# Interface Chemistry of a Nanobody Designed Against a WhiB Family Regulator

A phenylalanine in a proline-rich loop near the target's N terminus is the landmark of a site otherwise marked by tryptophan and aliphatic side chains. The target is a WhiB family transcriptional regulator, and the binder is a nanobody (VHH). All structures and outcomes here are computed predictions, untested by experiment.

Target sequence: MSGNRTGIPQPPMFIAADHRIPFPHTNQPLRCRTEPNLFALEDIHNTGKDPRAREKALVKAKHACSGCPIVNGCLKWALANPDLTRTGVWAATTARDRKQLRKQLVTRLGDDWIGVVAEQDRRHRERQQAARVLPPTIREQALARLERESIPTRPAPYDRWKEPITPQQAASNRHVLQLVASGKAA

Starting nanobody: EVQLVESGGGLVQPGGSLTLSCAASGSTSFLLQTAWYRQAPGKKRELVAGIIAFAVKEYMDSVKGRFTISRDNAKNSVYLQMNSLRAEDTAVYYCAALFIPSPPDGEPTTYWGQGTLVTVSS

Predicted starting complex, target first:
């Protein structure tokens, strides 16, 4: 079915995942896979009649995600796949949380932020492989810091991603960018 | 590996009802998206009804009010209740589902069933 080269349009899949951001993997059991209904309580069909019970269940789902070994990759994937994650709790975030996070990503990285993140992931893997042989250079460390600052990596409610960047931190980031742009970083 | 098996198709008269079932087997834990498609002879496969994530249901216009899609997460099963059937509903109906596989690792993957024939004729 994939790889059609005839020029005849394939019927659209209902929704396809963005291949540029792979889903993270783990050998550990995940609560969202054993109790999927708990993570679905944000949708209208499951919210029923009792807002307090819904809120308690939502907090429970968010707490389960806080200990998840793939939470950072899960968040990245969920942000990259808005149509597949219109509802539900993903990496301790609601759909409203993810909408706001995507706006921040577009502001920082542009409309093709997914392509930017995918390239950063490739470079990060290359740096990690190289670092097993040699210590990272100052330039490599600066690039890794800039990439880390632009991608949400922590879940709510303890997600420091929501903290605003201080003027001092912003100045530090500009200094690092100047070093990288000049080619002076070792 | 995941297998999807449709059942419930058959021959019915116009105005009749059928319930299609789609059961998933194998190492599955999280059903991200599910849909029913149909393909009439000589026509392209078309989306009939779908569920995105857990709750957002979509229907093609010609089946709205007559068909209802639902799911049972505990059984990894999807259903299509078809009421007030018409001759134009005659087709092979396919279940499609996007899963995140259980351990060991795998990418979210779309699976298709083999199809079940629904014939509506007087």

Numbering is sequential along each chain and follows no antibody scheme. The landmark, target F14, initially lies against binder Q33, L47 and I52. Every mutation is in the binder, and each variant is compared with the template, the best design up to that point.

## 1. A53W and D105I

The A53W/D105I variant is dropped, as it is predicted to bind worse than the starting design. In the template, A53 in CDR2 grazes target L84, and D105 in CDR3 grazes target H25. Both mutations add hydrophobic surface at marginal contacts, but the variant cannot be placed reliably, so the cause of the loss is unresolved.

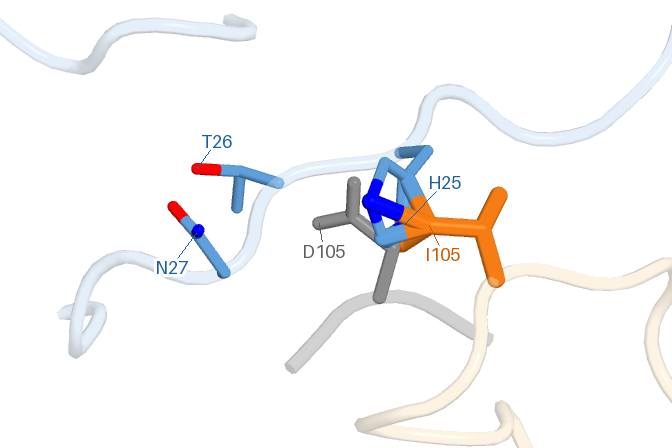
D105I near target H25, T26 and N27, with the old side chain gray, the new one orange and target residues blue. Only one of the repeated predictions is pictured each time, with dashes for its possible hydrogen bonds; a bond that most other predictions lack is treated as absent in the text.

## 2. L32H and P103S

For L32H/P103S, the prediction is weaker binding. Binder L32 in CDR1 rests against target W77 and W90, while P103 in CDR3 meets target N27. No dependable pose emerges for the variant. A polar imidazole may suit the tryptophans less well than leucine does, or serine may loosen a loop that proline restrains.

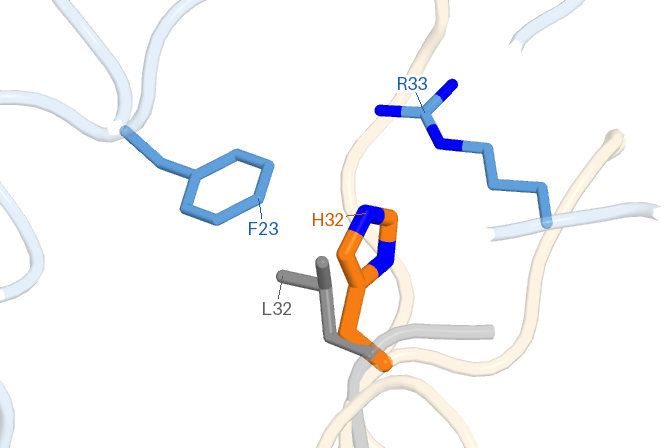
L32H with target F23 and R33, the old binder superposed on the new pose.

## 3. Q33Y and E107D

Swapping in Q33Y and E107D is expected to leave a weaker binder. Q33 in CDR1 fits against target F14, I15 and L84 and hydrogen bonds to the I15 backbone, whereas E107 in CDR3 contacts target P22. The new arrangement is uncertain, but a rigid tyrosine probably cannot reproduce the glutamine's geometry.

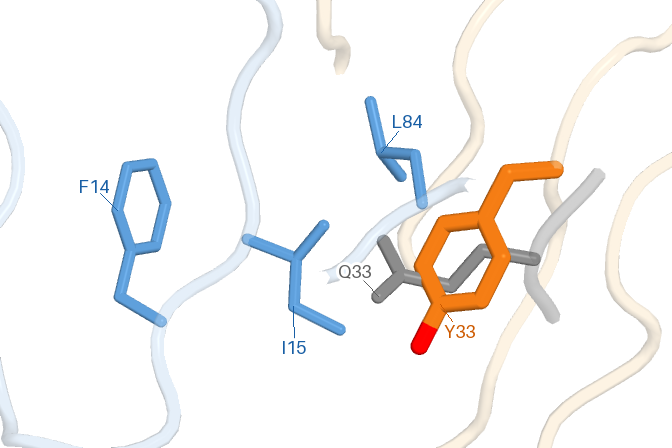
Q33Y with target F14, I15 and L84.

## 4. P101G and E107R

The P101G/E107R variant shows improved predicted binding and becomes the template. In CDR3, P101 has no persistent partner, while G101 brushes target F23, P24 and H25. R107 touches target P22 more lightly than E107 does. Such faint contacts do not explain the gain, although glycine's backbone freedom may let CDR3 settle more favorably.

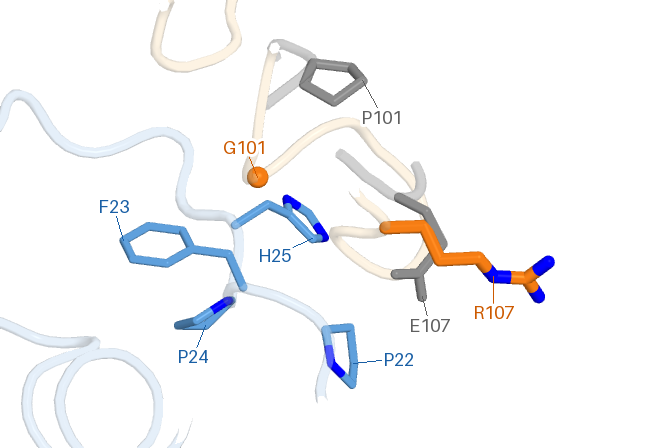
P101G and E107R with target P22, F23, P24 and H25, the old binder superposed on the new pose.

## 5. F30T and G101K

The F30T/G101K variant is discarded, with far worse computed binding. Binder F30 in CDR1, initially against target W90, lies on target R33 in the current template. Threonine offers much less surface there, and lysine adds length and charge where G101 skirts target F23 to H25. Either could be costly, and no trustworthy pose distinguishes them.

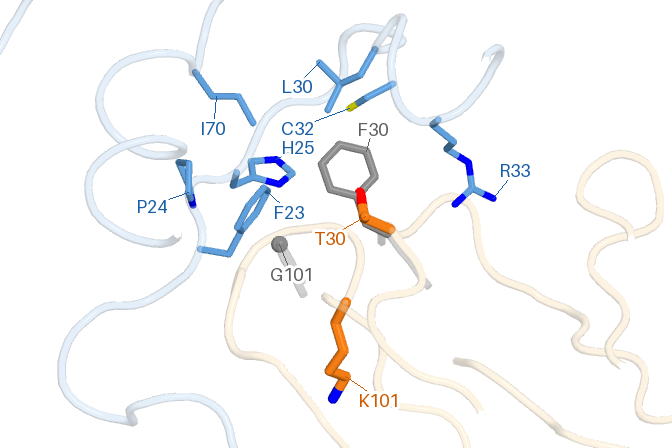
F30T and G101K with target residues including F23, H25, L30 and R33.

## 6. F30E and G101W

With F30E/G101W, modelled binding is much weaker. Glutamate could in principle pair with target R33, and tryptophan could stack on target F23, but the variant adopts no well-defined position that would support either idea. As in variant 5, the ring at binder position 30 and the glycine at 101 disappear together, so their contributions remain confounded.

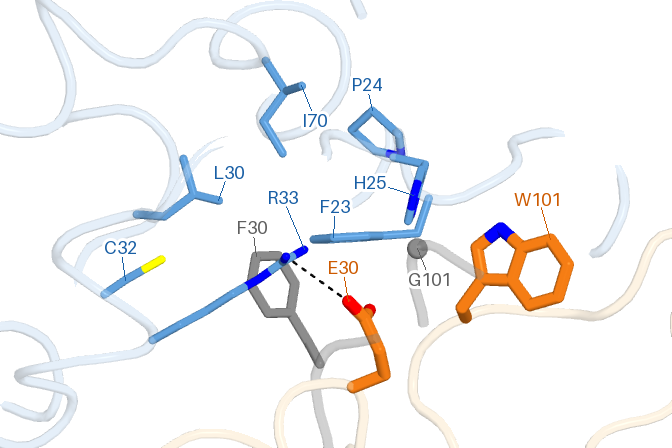
F30E and G101W with target residues including F23, P24, H25 and R33.

## 7. T28S and I52D

Introducing T28S and I52D is predicted to weaken binding. T28 in CDR1 has a backbone hydrogen bond with target R33, which serine should be able to retain. I52 in CDR2 lies against target I15 and L84. Burying a carboxylate beside these aliphatic groups seems the likelier penalty, though the new contacts cannot be assigned.

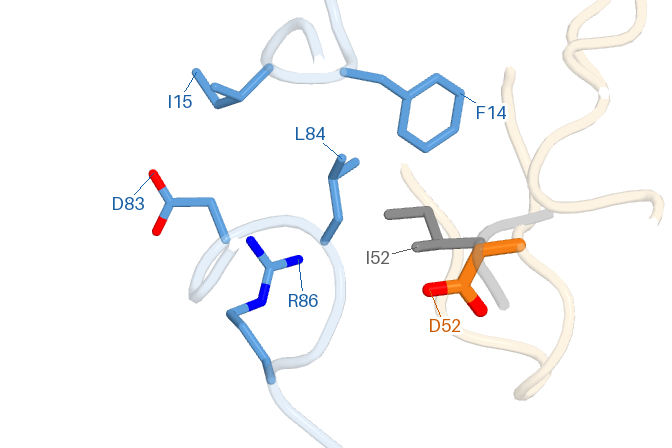
I52D with target F14, I15, D83, L84 and R86.

## 8. S29V and Q33K

The S29V/Q33K variant shows sharply reduced predicted binding. S29 in CDR1 only skims target R33, while binder Q33 sits against target F14 and L84 and bonds to the I15 backbone. The variant's placement is undetermined. Lysine would bring a charge into largely nonpolar surroundings, and together with variant 3 this suggests a preference for the neutral amide.

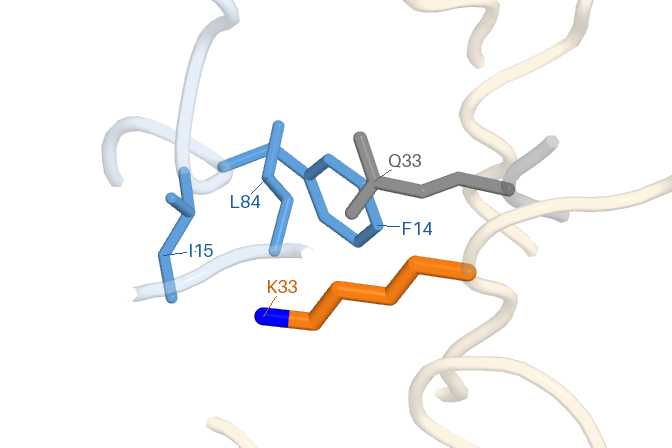
Q33K with target F14, I15 and L84.

## 9. G50H and G101A

The G50H/G101A variant is set aside, since it is computed to bind worse. G50 in CDR2 has no lasting target contact, and binder G101 has only light ones. With no credible pose for the variant, contacts offer no explanation. Either glycine may supply room or a backbone conformation that other residues cannot.

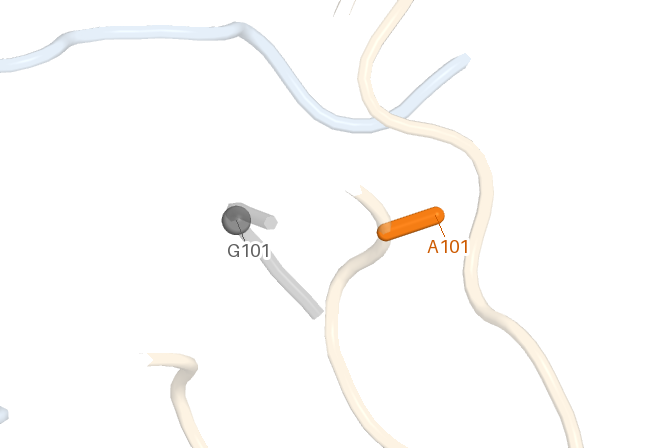
G101A, with the old binder superposed on the new pose and no target residue near enough to draw.

## 10. F30I and G101Q

For F30I/G101Q, the expected result is poorer binding. Binder I30 preserves the contact with target R33 and also reaches target F23 and L30. However, Q101 forfeits the glycine's light contacts, and neighboring I100 comes away from target W77. A disturbance of CDR3 plausibly outweighs the added CDR1 packing.

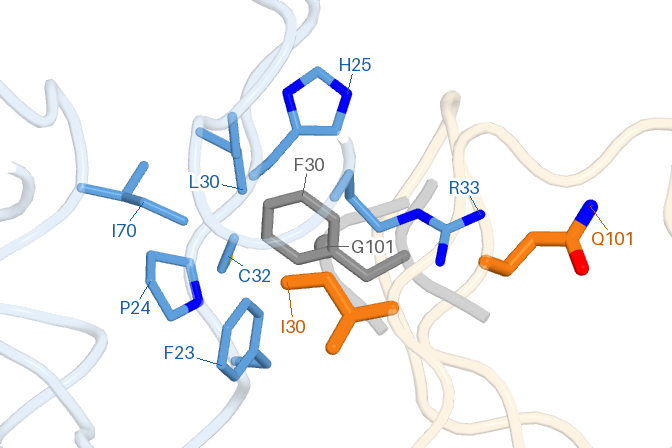
F30I and G101Q with target residues including F23, H25, L30 and R33.

## 11. L32I and D105K

Substituting L32I and D105K yields a weaker predicted binder. Binder L32 spans target W77, L84 and W90, whereas I32 loses W77, perhaps because isoleucine branches closer to the backbone. K105 also gives up the aspartate's slight contact with target P22 and F23. New packing between binder L98 and target L84 apparently does not compensate.

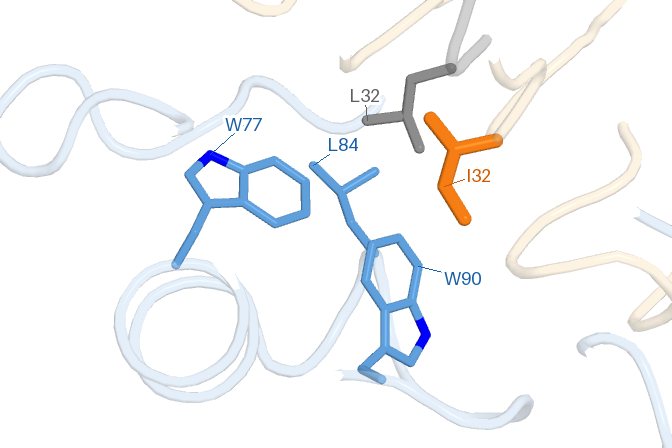
L32I with target W77, L84 and W90.

## 12. T28D and A53F

The T28D/A53F variant shows stronger modelled binding, and both mutations enter the template. Where A53 merely approaches target L84 and W90, F53 rests on target P36, and aromatic rings generally pair well with proline. D28 lacks the threonine's backbone hydrogen bond with target R33 in this model.

Elsewhere, binder Q33 and A96 gain contact with target M13, and framework R45 hydrogen bonds to target Q10. The new ring is a plausible contributor, but its effect is not isolated. Since the A53W variant fared worse, aromatic character alone does not guarantee a gain.

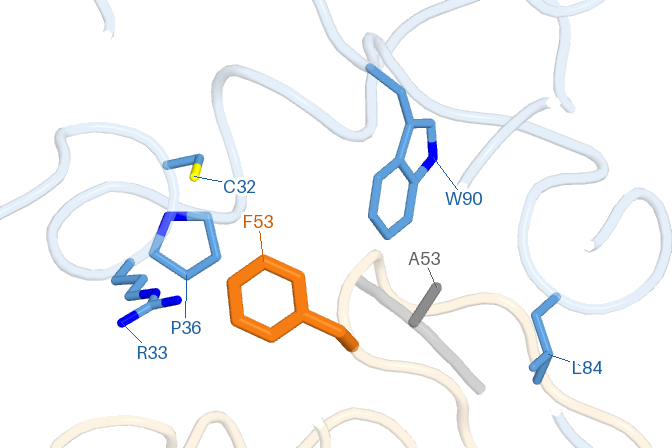
A53F with target C32, R33, P36, L84 and W90.

## 13. F54G and A55D

The F54G/A55D variant is kept as the new template, with better predicted binding. F54 in CDR2 covers target F39, A40, G88 and W90, while G54 only grazes target A40 and T87. Neither residue at binder position 55 holds a stable contact.

The pose shifts, with binder F53 taking over target F39 and A40 and framework N73 hydrogen bonding to target N37. In exchange, binder A96 and L98 leave target M13, and binder G106 loses its main-chain hydrogen bond with target F23. Removing one of the adjacent rings may let the other seat more fully.

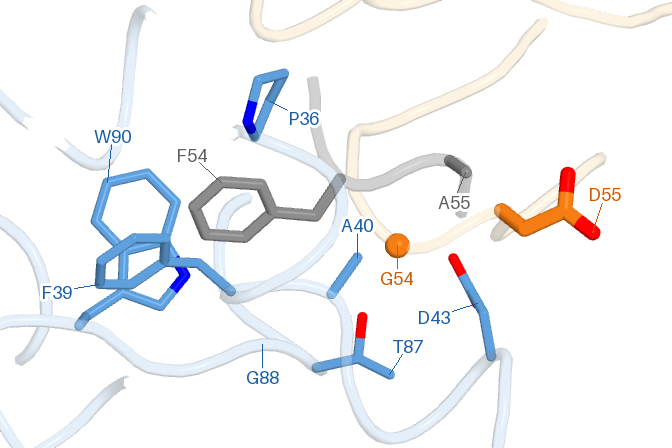
F54G and A55D with target residues including P36, F39, A40, T87 and W90.

## 14. A96L and S102P

With A96L/S102P, computed binding falls steeply. In CDR3, L96 presses on target F14, which alanine scarcely reaches, while P102 loses the serine's faint contact with target H25. Binder F53 also separates from target P36. The larger leucine may push the binder out of register, or proline may distort CDR3.

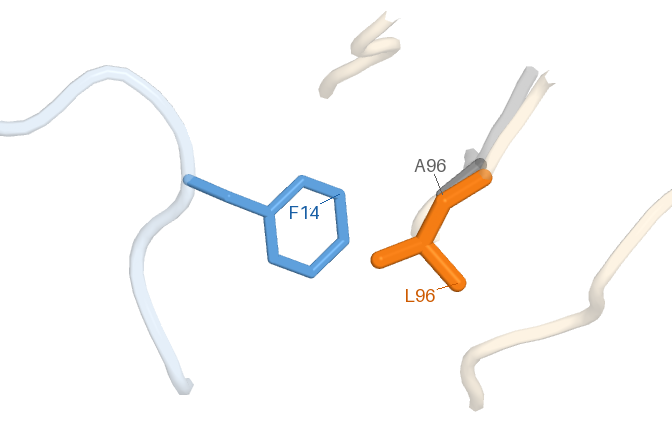
A96L with target F14.

## 15. V56S and G106S

Swapping in V56S and G106S is expected to lower affinity. V56 in CDR2 lightly touches target R86 and T87, whereas S56 hydrogen bonds to R86, and binder F53 gains a backbone hydrogen bond with T87. S106 in CDR3 brushes target F23 to H25, just as glycine does. The contacts leave the decline unexplained, although hydrogen bonds often gain little over bonds to water.

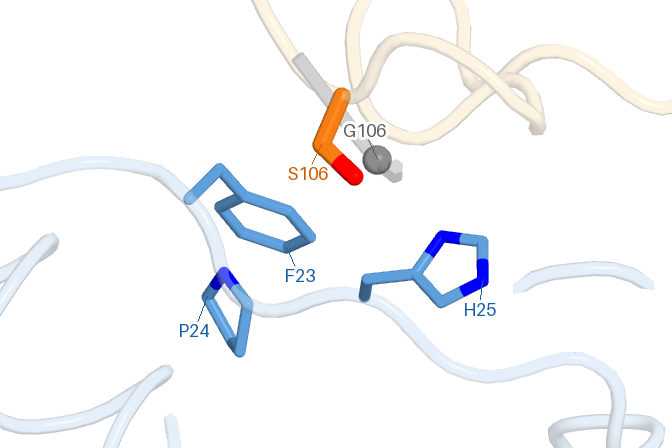
G106S with target F23, P24 and H25.

## 16. F53A and D55G

The F53A/D55G variant shows greatly reduced predicted binding. Truncating F53 removes its packing against target P36, F39 and A40, and the bond between binder N73 and target N37 also disappears. Binder position 55 has no persistent contact before or after. Loss of the ring is therefore the likelier cause, though a second consecutive glycine could also loosen CDR2.

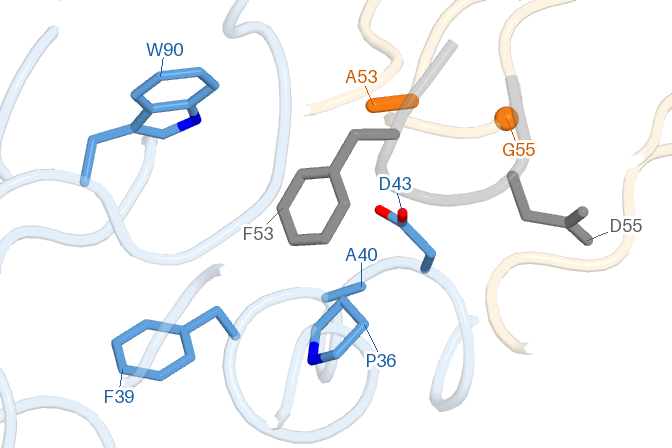
F53A and D55G with target P36, F39, A40, D43 and W90.

## 17. G54E and P108K

The G54E/P108K variant is rejected, as it is modelled to bind far worse. P108 in CDR3 nestles against target A17, F23 and W77, and binder G54 lies beside target A40 and T87. The variant has no reliable docking geometry. Lysine probably suits the proline's nonpolar patch poorly, while glutamate may crowd binder F53.

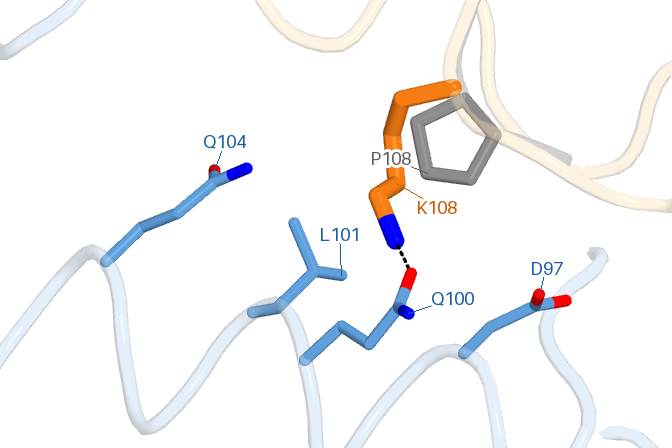
P108K with target D97, Q100, L101 and Q104, the old binder superposed on the new pose.

## 18. A35W and D55Y

For A35W/D55Y, the prediction is much weaker binding. A35 in CDR1 already meets target F14 with only a methyl group, whereas binder D55 has no regular partner. An indole may simply not fit beside target F14, but the variant's pose is too uncertain to confirm this.

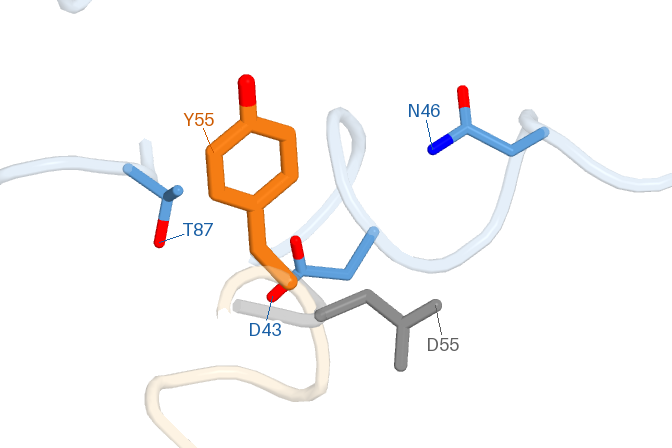
D55Y with target D43, N46 and T87, the old binder superposed on the new pose.

## The Resulting Design and the Preferences of the Site

The best design is variant 13, which carries T28D, A53F, F54G, A55D, P101G and E107R. It is predicted to bind far better than the starting nanobody, and its interface is modelled with moderate confidence.

Final sequence: EVQLVESGGGLVQPGGSLTLSCAASGSDSFLLQTAWYRQAPGKKRELVAGIIFGDVKEYMDSVKGRFTISRDNAKNSVYLQMNSLRAEDTAVYYCAALFIGSPPDGRPTTYWGQGTLVTVSS

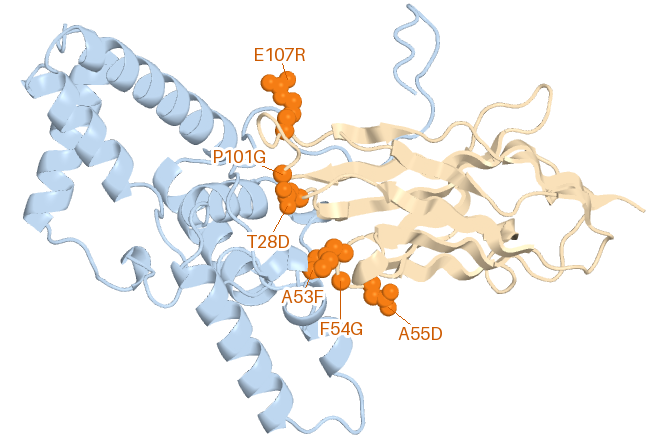
The whole final complex, with the target pale blue, the binder pale orange and side chains that differ from the start as orange spheres.

The predictions favor a mainly hydrophobic interface in which shape matters. Binder L32 spans target W77, L84 and W90, with the aliphatic I52 and L98 also covering L84. In CDR3, I100 meets target F23, W77 and W90, and P108 meets target A17, F23 and W77. In CDR2, the favored arrangement is phenylalanine at 53, lying on target P36, F39 and A40, followed by glycine.

Neutral polar groups complete the fit. Binder Q33 and Y37 hydrogen bond to the backbones of target I15 and F14, respectively, and binder N73 bonds to target N37. In the final model, binder D28 also has a backbone hydrogen bond with target R33.

Because the mutations come in pairs, preferences at single positions remain inferences. With that limit, the predictions favor keeping binder F30, L32 and Q33, alanine at 35 and 96 beside target F14, and glycine at 101. They disfavor charge at 33, 52, 54 or 108, removal of the ring at 53, and added bulk that gains a local contact at the expense of packing elsewhere.